# Side-chain substitutions in a minibinder against ADP-ribosyl-(dinitrogen reductase) hydrolase

The target is ADP-ribosyl-(dinitrogen reductase) hydrolase from Pseudomonadota.

Target sequence: MALVISTKIMAKLKDKHCVTKTEVLQCFSNINGEFLIDSREEHQTDPPSQWFIAETDQGRKLKVVFVFKDGDFFLKTAYPANSTEISIYKNKAQ

Starting binder sequence: QPLYTYEKKVGDEYEDHDTRKVQARLRLKLIVAKYFPDASPKEKKRIREAAFNELKRRGIVKD

Modelled complex:
């Protein structure tokens, strides 16, 4: 079981979202809820994308999106969560 | 096996120090989902937190 973050994904996180690898690892360490499946992607991907919201050690709330495939977690994106996403996560996953 | 962050290009390869806590969190989510599928999110959280705190008390993971 591995967490896989490609060089392409790391570049996107840095350049587009200003999110570091360390912040992503902290979010995975600080998970405090369930994973949610994005229902709009279920028919477009196999396996579907899943997501959660967690805080970095400095309190930054990130939405983390990944795919679970063949026993491994593949990061797809991570970015600062907005208030709507935080509310959905709290109501459905916590 | 420890979790690793894989880089396909030259750069930071991985940070072993953080993977044990990440692995413990992810394994507990998979285990609790398997054995308590009908539990609420709050109940699953309580189970995972209790198990994770026990791992910390036993020295298997660090704070």
């Amino acid at each position: 079981m591995a967490l896989v973050i490609s060089t392409k994904i790391m570049a996107k996180l840095k350049d587009k979202h200003c999110v570091t690898k360390t912040e992503v690892l902290q979010c995975f360490s600080n998970i405090n809820g369930e994973f949610l499946i994005d229902s709009r992607e279920e028919h477009q991907t196999d396996p579907p994308s899943q997501w959660f919201i967690a805080e970095t050690d400095q309190g930054r709330k990130l939405k983390v999106v990944f795919v679970f495939k063949d026993g491994d977690f593949f990061l797809k994106t991570a970015y600062p969560a907005n208030s709507t996403e935080i509310s959905i996560y709290k109501n459905k996953a916590q | 096996q420890p979790l690793y962050t894989y880089e396909k290009k030259v750069g930071d390869e991985y940070e072993d120090h953080d993977t044990r806590k990440v692995q413990a969190r992810l394994r507990l989510k998979l285990i609790v989902a398997k054995y308590f599928p009908d539990a609420s999110p709050k109940e699953k959280k309580r189970i995972r937190e209790a198990a994770f705190n026990e791992l910390k008390r036993r020295g298997i993971v660090k704070d």

All structures and effects described here are computed predictions, and none has been confirmed by experiment.

Trial 1. Arg27→Pro and Lys45→Thr in the starting binder, the initial parent, are predicted to diminish binding. In the parent, Arg27 in the first helix rests against target Met1, and Lys45 in the second helix against target Asn32. The variant cannot be placed reliably on the target. Proline lacks a backbone amide hydrogen and may disrupt the helix, but its effect cannot be separated from the threonine's. The parent stays.

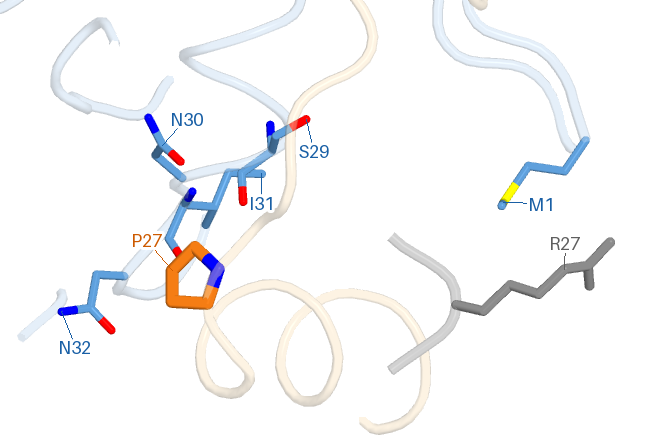
Binder Arg27→Pro is overlaid on the parent's pose near target Met1 and Ser29 to Asn32, with the old side chain gray, the new one orange and target residues blue. In every panel, a dashed line is a polar contact in that particular model; some don't hold up in repeat predictions, and the text doesn't count them.

Trial 2. Lys44→Arg, in the second helix, diminishes predicted binding and is dropped. The lysine lies against target Glu34, while the arginine variant has no dependable pose. Both side chains are positive, so charge alone does not explain the loss.

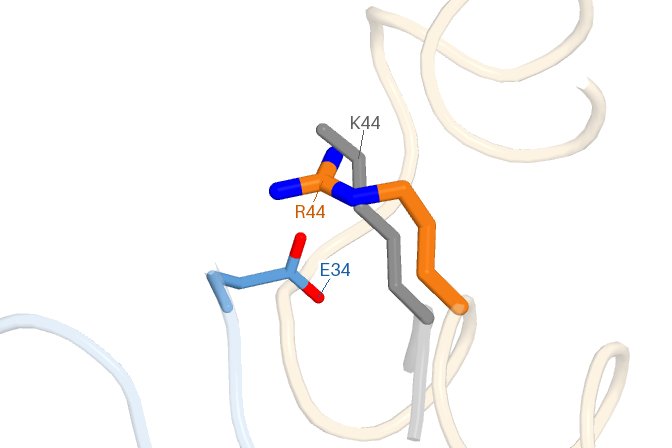
Binder Lys44→Arg is shown with target Glu34.

Trial 3. With Gln23→Ile, predicted binding is essentially unchanged. This first-helix glutamine only grazes target Met1, whereas isoleucine packs against it. However, binder Lys21 and Arg25 lose their packing on target Ser29, and binder Leu26 loses target Met1, which may cancel the gain. The parent is kept.

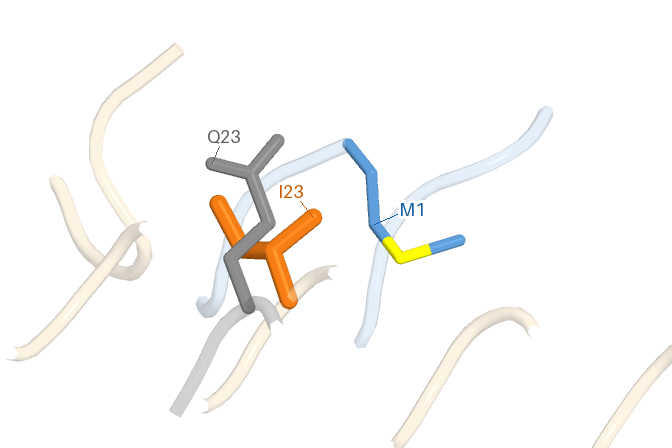
Binder Gln23→Ile appears beside target Met1.

Trial 4. Pairing Leu3→Met with Arg27→Asp is expected to diminish binding. The parent's Leu3 sits in a loop without lasting target contact, and its Arg27 touches target Met1. Aspartate is short, charged and a poor helix former, so it may suit this site badly. The variant's placement is uncertain, though, and neither substitution is isolated. Both are discarded.

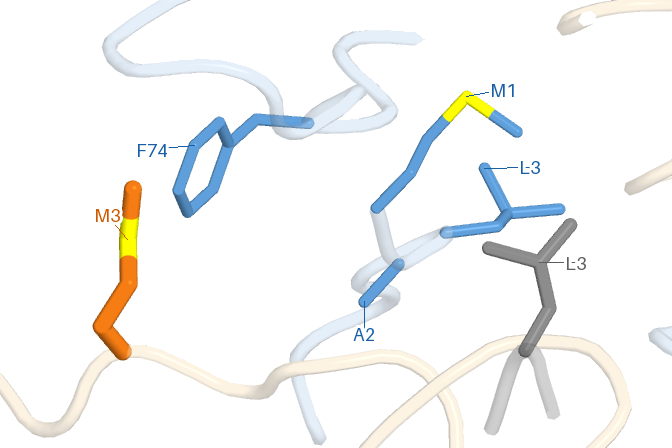
Binder Leu3→Met is overlaid on the parent's pose, with target Met1, Ala2, Leu3 and Phe74.

Trial 5. Leu26→Ala is predicted to diminish binding. From the first helix, leucine reaches a hydrophobic patch formed by target Met1, Phe28 and Phe73. Alanine's methyl group is probably too small to cover that surface, although no reliable pose is available to show it. The leucine stays.

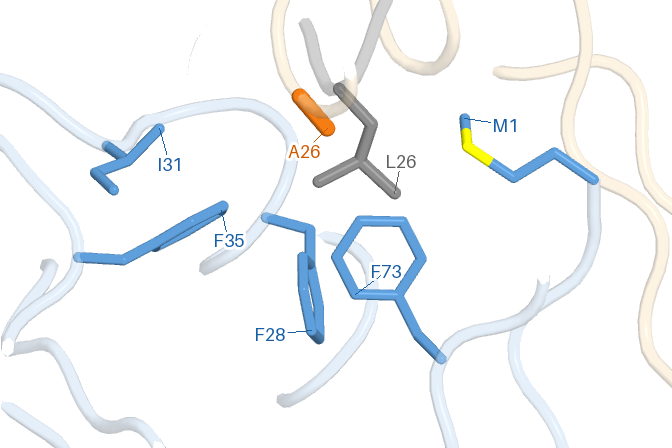
Binder Leu26→Ala is shown among target Met1, Phe28, Ile31, Phe35 and Phe73.

Trial 6. Together, Arg25→Lys and Leu30→Phe diminish computed binding. In the parent's first helix, Arg25 hydrogen-bonds to the backbone of target Ser29, and Leu30 meets target Phe68. Lysine might miss that bond, or phenylalanine might crowd its neighbors, but the variant's pose is too uncertain to tell. Neither is carried forward.

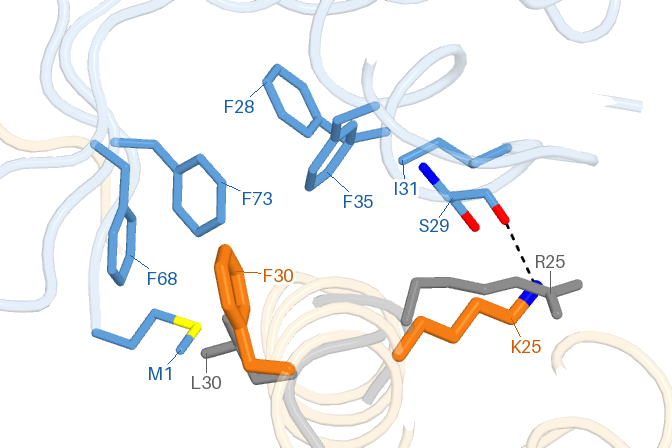
Binder Arg25→Lys and Leu30→Phe appear with target residues including Ser29, Phe35, Phe68 and Phe73.

Trial 7. Asp18→Leu is predicted to boost binding greatly. The aspartate, in the binder's second strand, only brushes target Ser29, while leucine packs against Leu25 and Gln26 on a target helix. The binder shifts, and its Tyr14 gains hydrogen bonds to target Gln26 and Asp57. A carboxylate is costly to remove from water, so a nonpolar replacement probably lets this strand settle against the target. This variant becomes the parent.

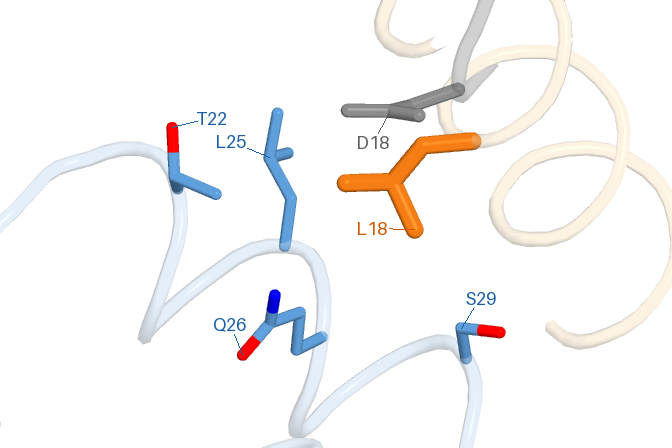
Binder Asp18→Leu is shown with target Thr22, Leu25, Gln26 and Ser29.

Trial 8. Leu18→Ile makes little difference to predicted binding. Isoleucine keeps the packing on target Leu25 and Gln26, while binder Tyr14 trades its bond to target Asp57 for contact with target Thr22. Hydrophobic character seems to matter more here than the position of the branch. The parent retains leucine.

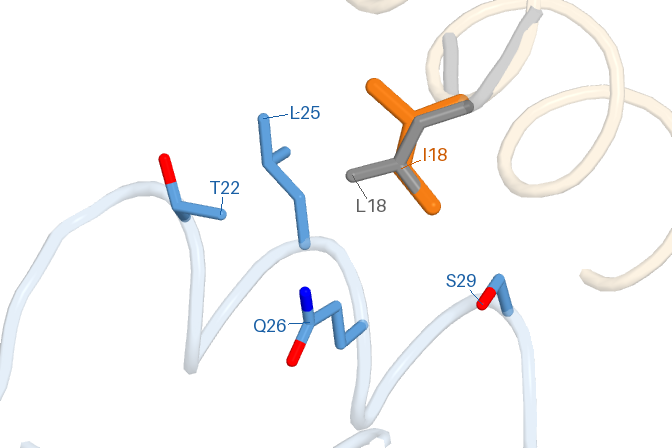
Binder Leu18→Ile appears with target Thr22, Leu25, Gln26 and Ser29.

Trial 9. Combining Gln23→Leu and Lys29→Ile in the first helix boosts predicted binding. Binder position 23 exchanges a hydrogen bond to the backbone of target Met1 for packing on that residue. Binder Ile29 keeps the lysine's contacts with target Ile31 and Phe35 but gives up target Glu34 and the bond to the Gly33 backbone, which binder Arg48 now engages. Branched hydrocarbons plausibly suit these nonpolar neighbors. The neutral Gln23→Ile result hints that position 29 matters more, but it involves a different residue and parent. Both substitutions enter the new parent.

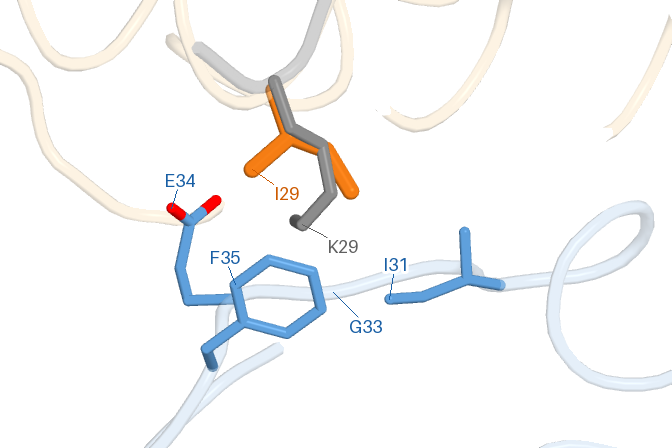
Binder Lys29→Ile is shown with target Ile31, Gly33, Glu34 and Phe35.

Trial 10. Asp16→Ile with Arg27→Met is predicted to boost binding. In the second strand, Asp16 has no persistent target contact, whereas Ile16 forms a backbone hydrogen bond with target Leu3 and nestles among target Leu3, Ile5, Lys21 and Leu25. Binder Met27 keeps the arginine's contact with target Met1 and adds target Phe68. Isoleucine's preference for strands and methionine's flexible nonpolar chain could both help, and their shares are unknown. The pose also shifts: binder Leu3 and Tyr4 reach target Gln26 and Leu25, and binder Glu7 replaces Glu15 in a salt bridge with target Lys21. Binder Tyr14 releases target Gln26, and binder Leu18 leaves target Leu25. This variant becomes the parent.

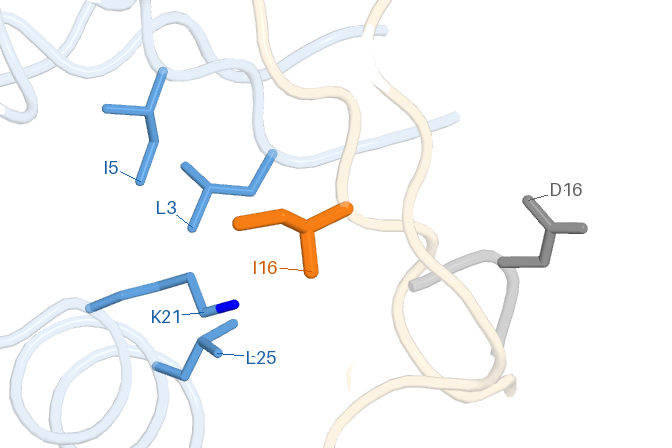
Binder Asp16→Ile is shown with target Leu3, Ile5, Lys21 and Leu25, with the old binder overlaid on the new pose.

Trial 11. After Asp12→Tyr and Tyr14→Phe, predicted binding holds steady. Binder loop position 12 still bonds to target Thr7 and strand position 14 to target Ile5, both backbone to backbone, which may explain the tolerance. Phenylalanine also preserves the packing on target Thr7 and Met10, so the tyrosine hydroxyl appears dispensable in this pose. The parent stays.

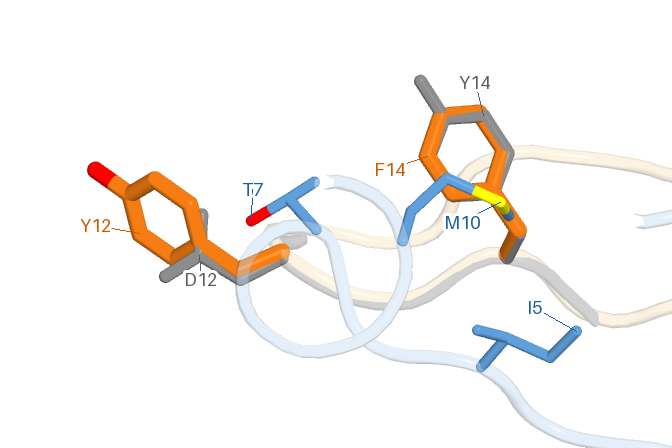
Binder Asp12→Tyr and Tyr14→Phe appear with target Ile5, Thr7 and Met10.

Trial 12. Leu3→Tyr and Glu7→Tyr leave modelled binding about the same. Binder Tyr3 keeps target Leu25 and Gln26 and hydrogen-bonds to target Asp57, and both it and binder Val22 gain contact with target Ser29. In the first strand, Tyr7 forfeits the salt bridge and scarcely reaches target Lys21. Gains and losses may balance, and neither substitution is kept.

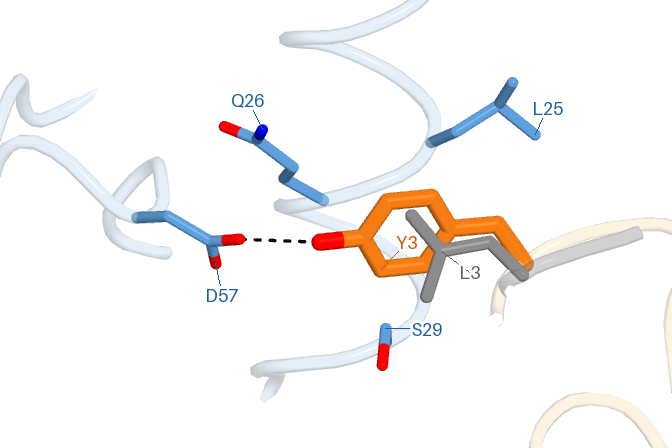
Binder Leu3→Tyr is shown with target Leu25, Gln26, Ser29 and Asp57.

Trial 13. Lys9→Arg plus Ile29→Ser is expected to diminish binding. Either side chain at position 9, in the first strand, merely skims target Thr7. The parent's Ile29 now touches target Ile31, Glu34 and Phe35, but serine retains only Phe35, and binder Met27 loses target Phe68. Poor coverage by the small, polar serine is the likelier cause, though it is not tested alone. The pair is dropped.

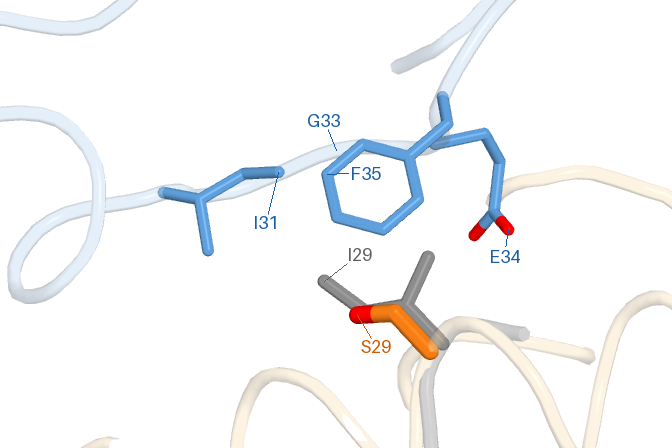
Binder Ile29→Ser appears with target Ile31, Gly33, Glu34 and Phe35.

Trial 14. Glu13→Phe and Leu30→Val have no clear effect on predicted binding. In the second strand, phenylalanine lies on target Val4 and Ser6 just as glutamate does. The shorter Val30 keeps target Phe35 but loses Phe68 and Phe73, and binder Leu18 loses target Leu3. Either those contacts are dispensable or the new ring compensates for them. The parent is retained.

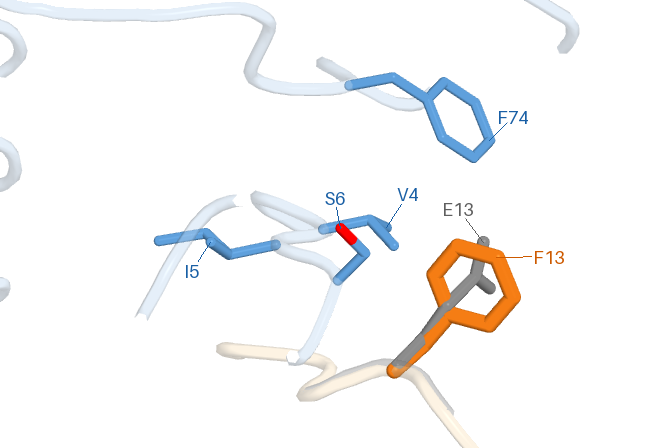
Binder Glu13→Phe is shown with target Val4, Ile5, Ser6 and Phe74.

Trial 15. Glu15→Asp is predicted to leave binding much as it is. Both acids make only glancing contact from the second strand with target Ala2, Leu3 and Val4, so shortening the side chain probably sacrifices little. Glutamate stays.

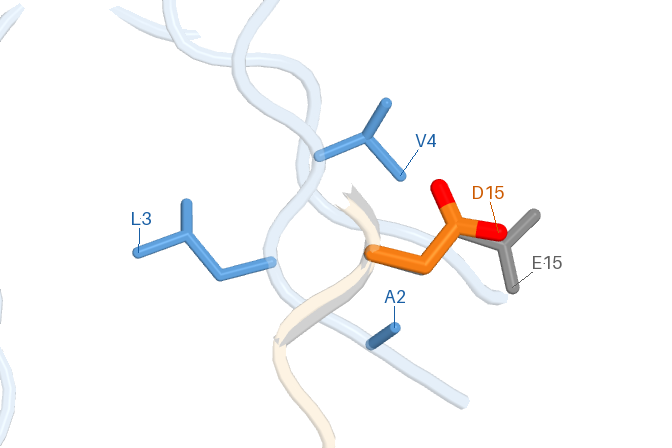
Binder Glu15→Asp appears beside target Ala2, Leu3 and Val4.

Trial 16. With Asp12→Ser and Leu23→Val, computed binding hardly moves. Serine preserves the backbone bond to target Thr7, and valine still touches target Met1. Binder Leu18 exchanges target Leu3 for Ala2 and a backbone bond with Met1, perhaps offsetting the separation of binder Met27 from target Phe68 and binder Leu30 from target Phe73. The parent stands.

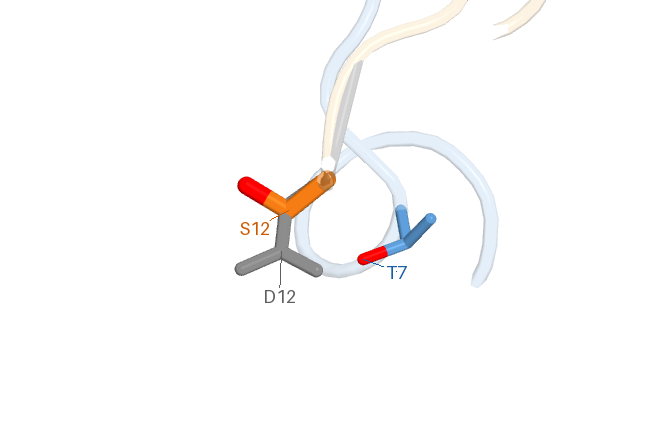
Binder Asp12→Ser is shown with target Thr7.

The best design is the variant from trial 10, which carries Asp16→Ile, Asp18→Leu, Gln23→Leu, Arg27→Met and Lys29→Ile and is predicted to bind far better than the start.

Final binder sequence: QPLYTYEKKVGDEYEIHLTRKVLARLMLILIVAKYFPDASPKEKKRIREAAFNELKRRGIVKD

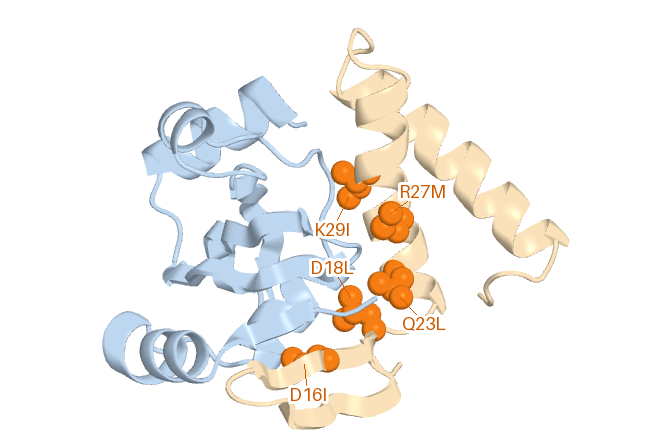
The final complex shows the target in pale blue and the binder in pale orange, with side chains that differ from the start as orange spheres.

The predictions favor a binder whose second strand and preceding loop pair with the target's N-terminal segment through the backbone at binder positions 12, 14 and 16. They favor branched hydrophobic residues over aspartate at 16 and 18, facing the surface around target Leu3, Ile5 and Leu25, with the clearest evidence at 18. Binder positions 12 to 15 tolerate the replacements tried, although only aromatic residues are sampled at 14.

Along the first helix, the predictions favor nonpolar side chains over target Met1, Phe28, Ile31, Phe35, Phe68 and Phe73: leucine at binder position 26, methionine at 27, isoleucine at 29, and leucine or valine at 23 and 30. Of these, only the preference at 26 rests on a single substitution. The best design also keeps polar contacts, with binder Lys44 and Arg48 at target Glu34, binder Lys45 at target Asn32, and binder Glu7 at target Lys21.

In the binder, the predictions argue against alanine at 26 and arginine at 44. On the weaker evidence of paired substitutions, they also discourage proline or aspartate at 27, serine at 29, and lysine at 25 together with phenylalanine at 30.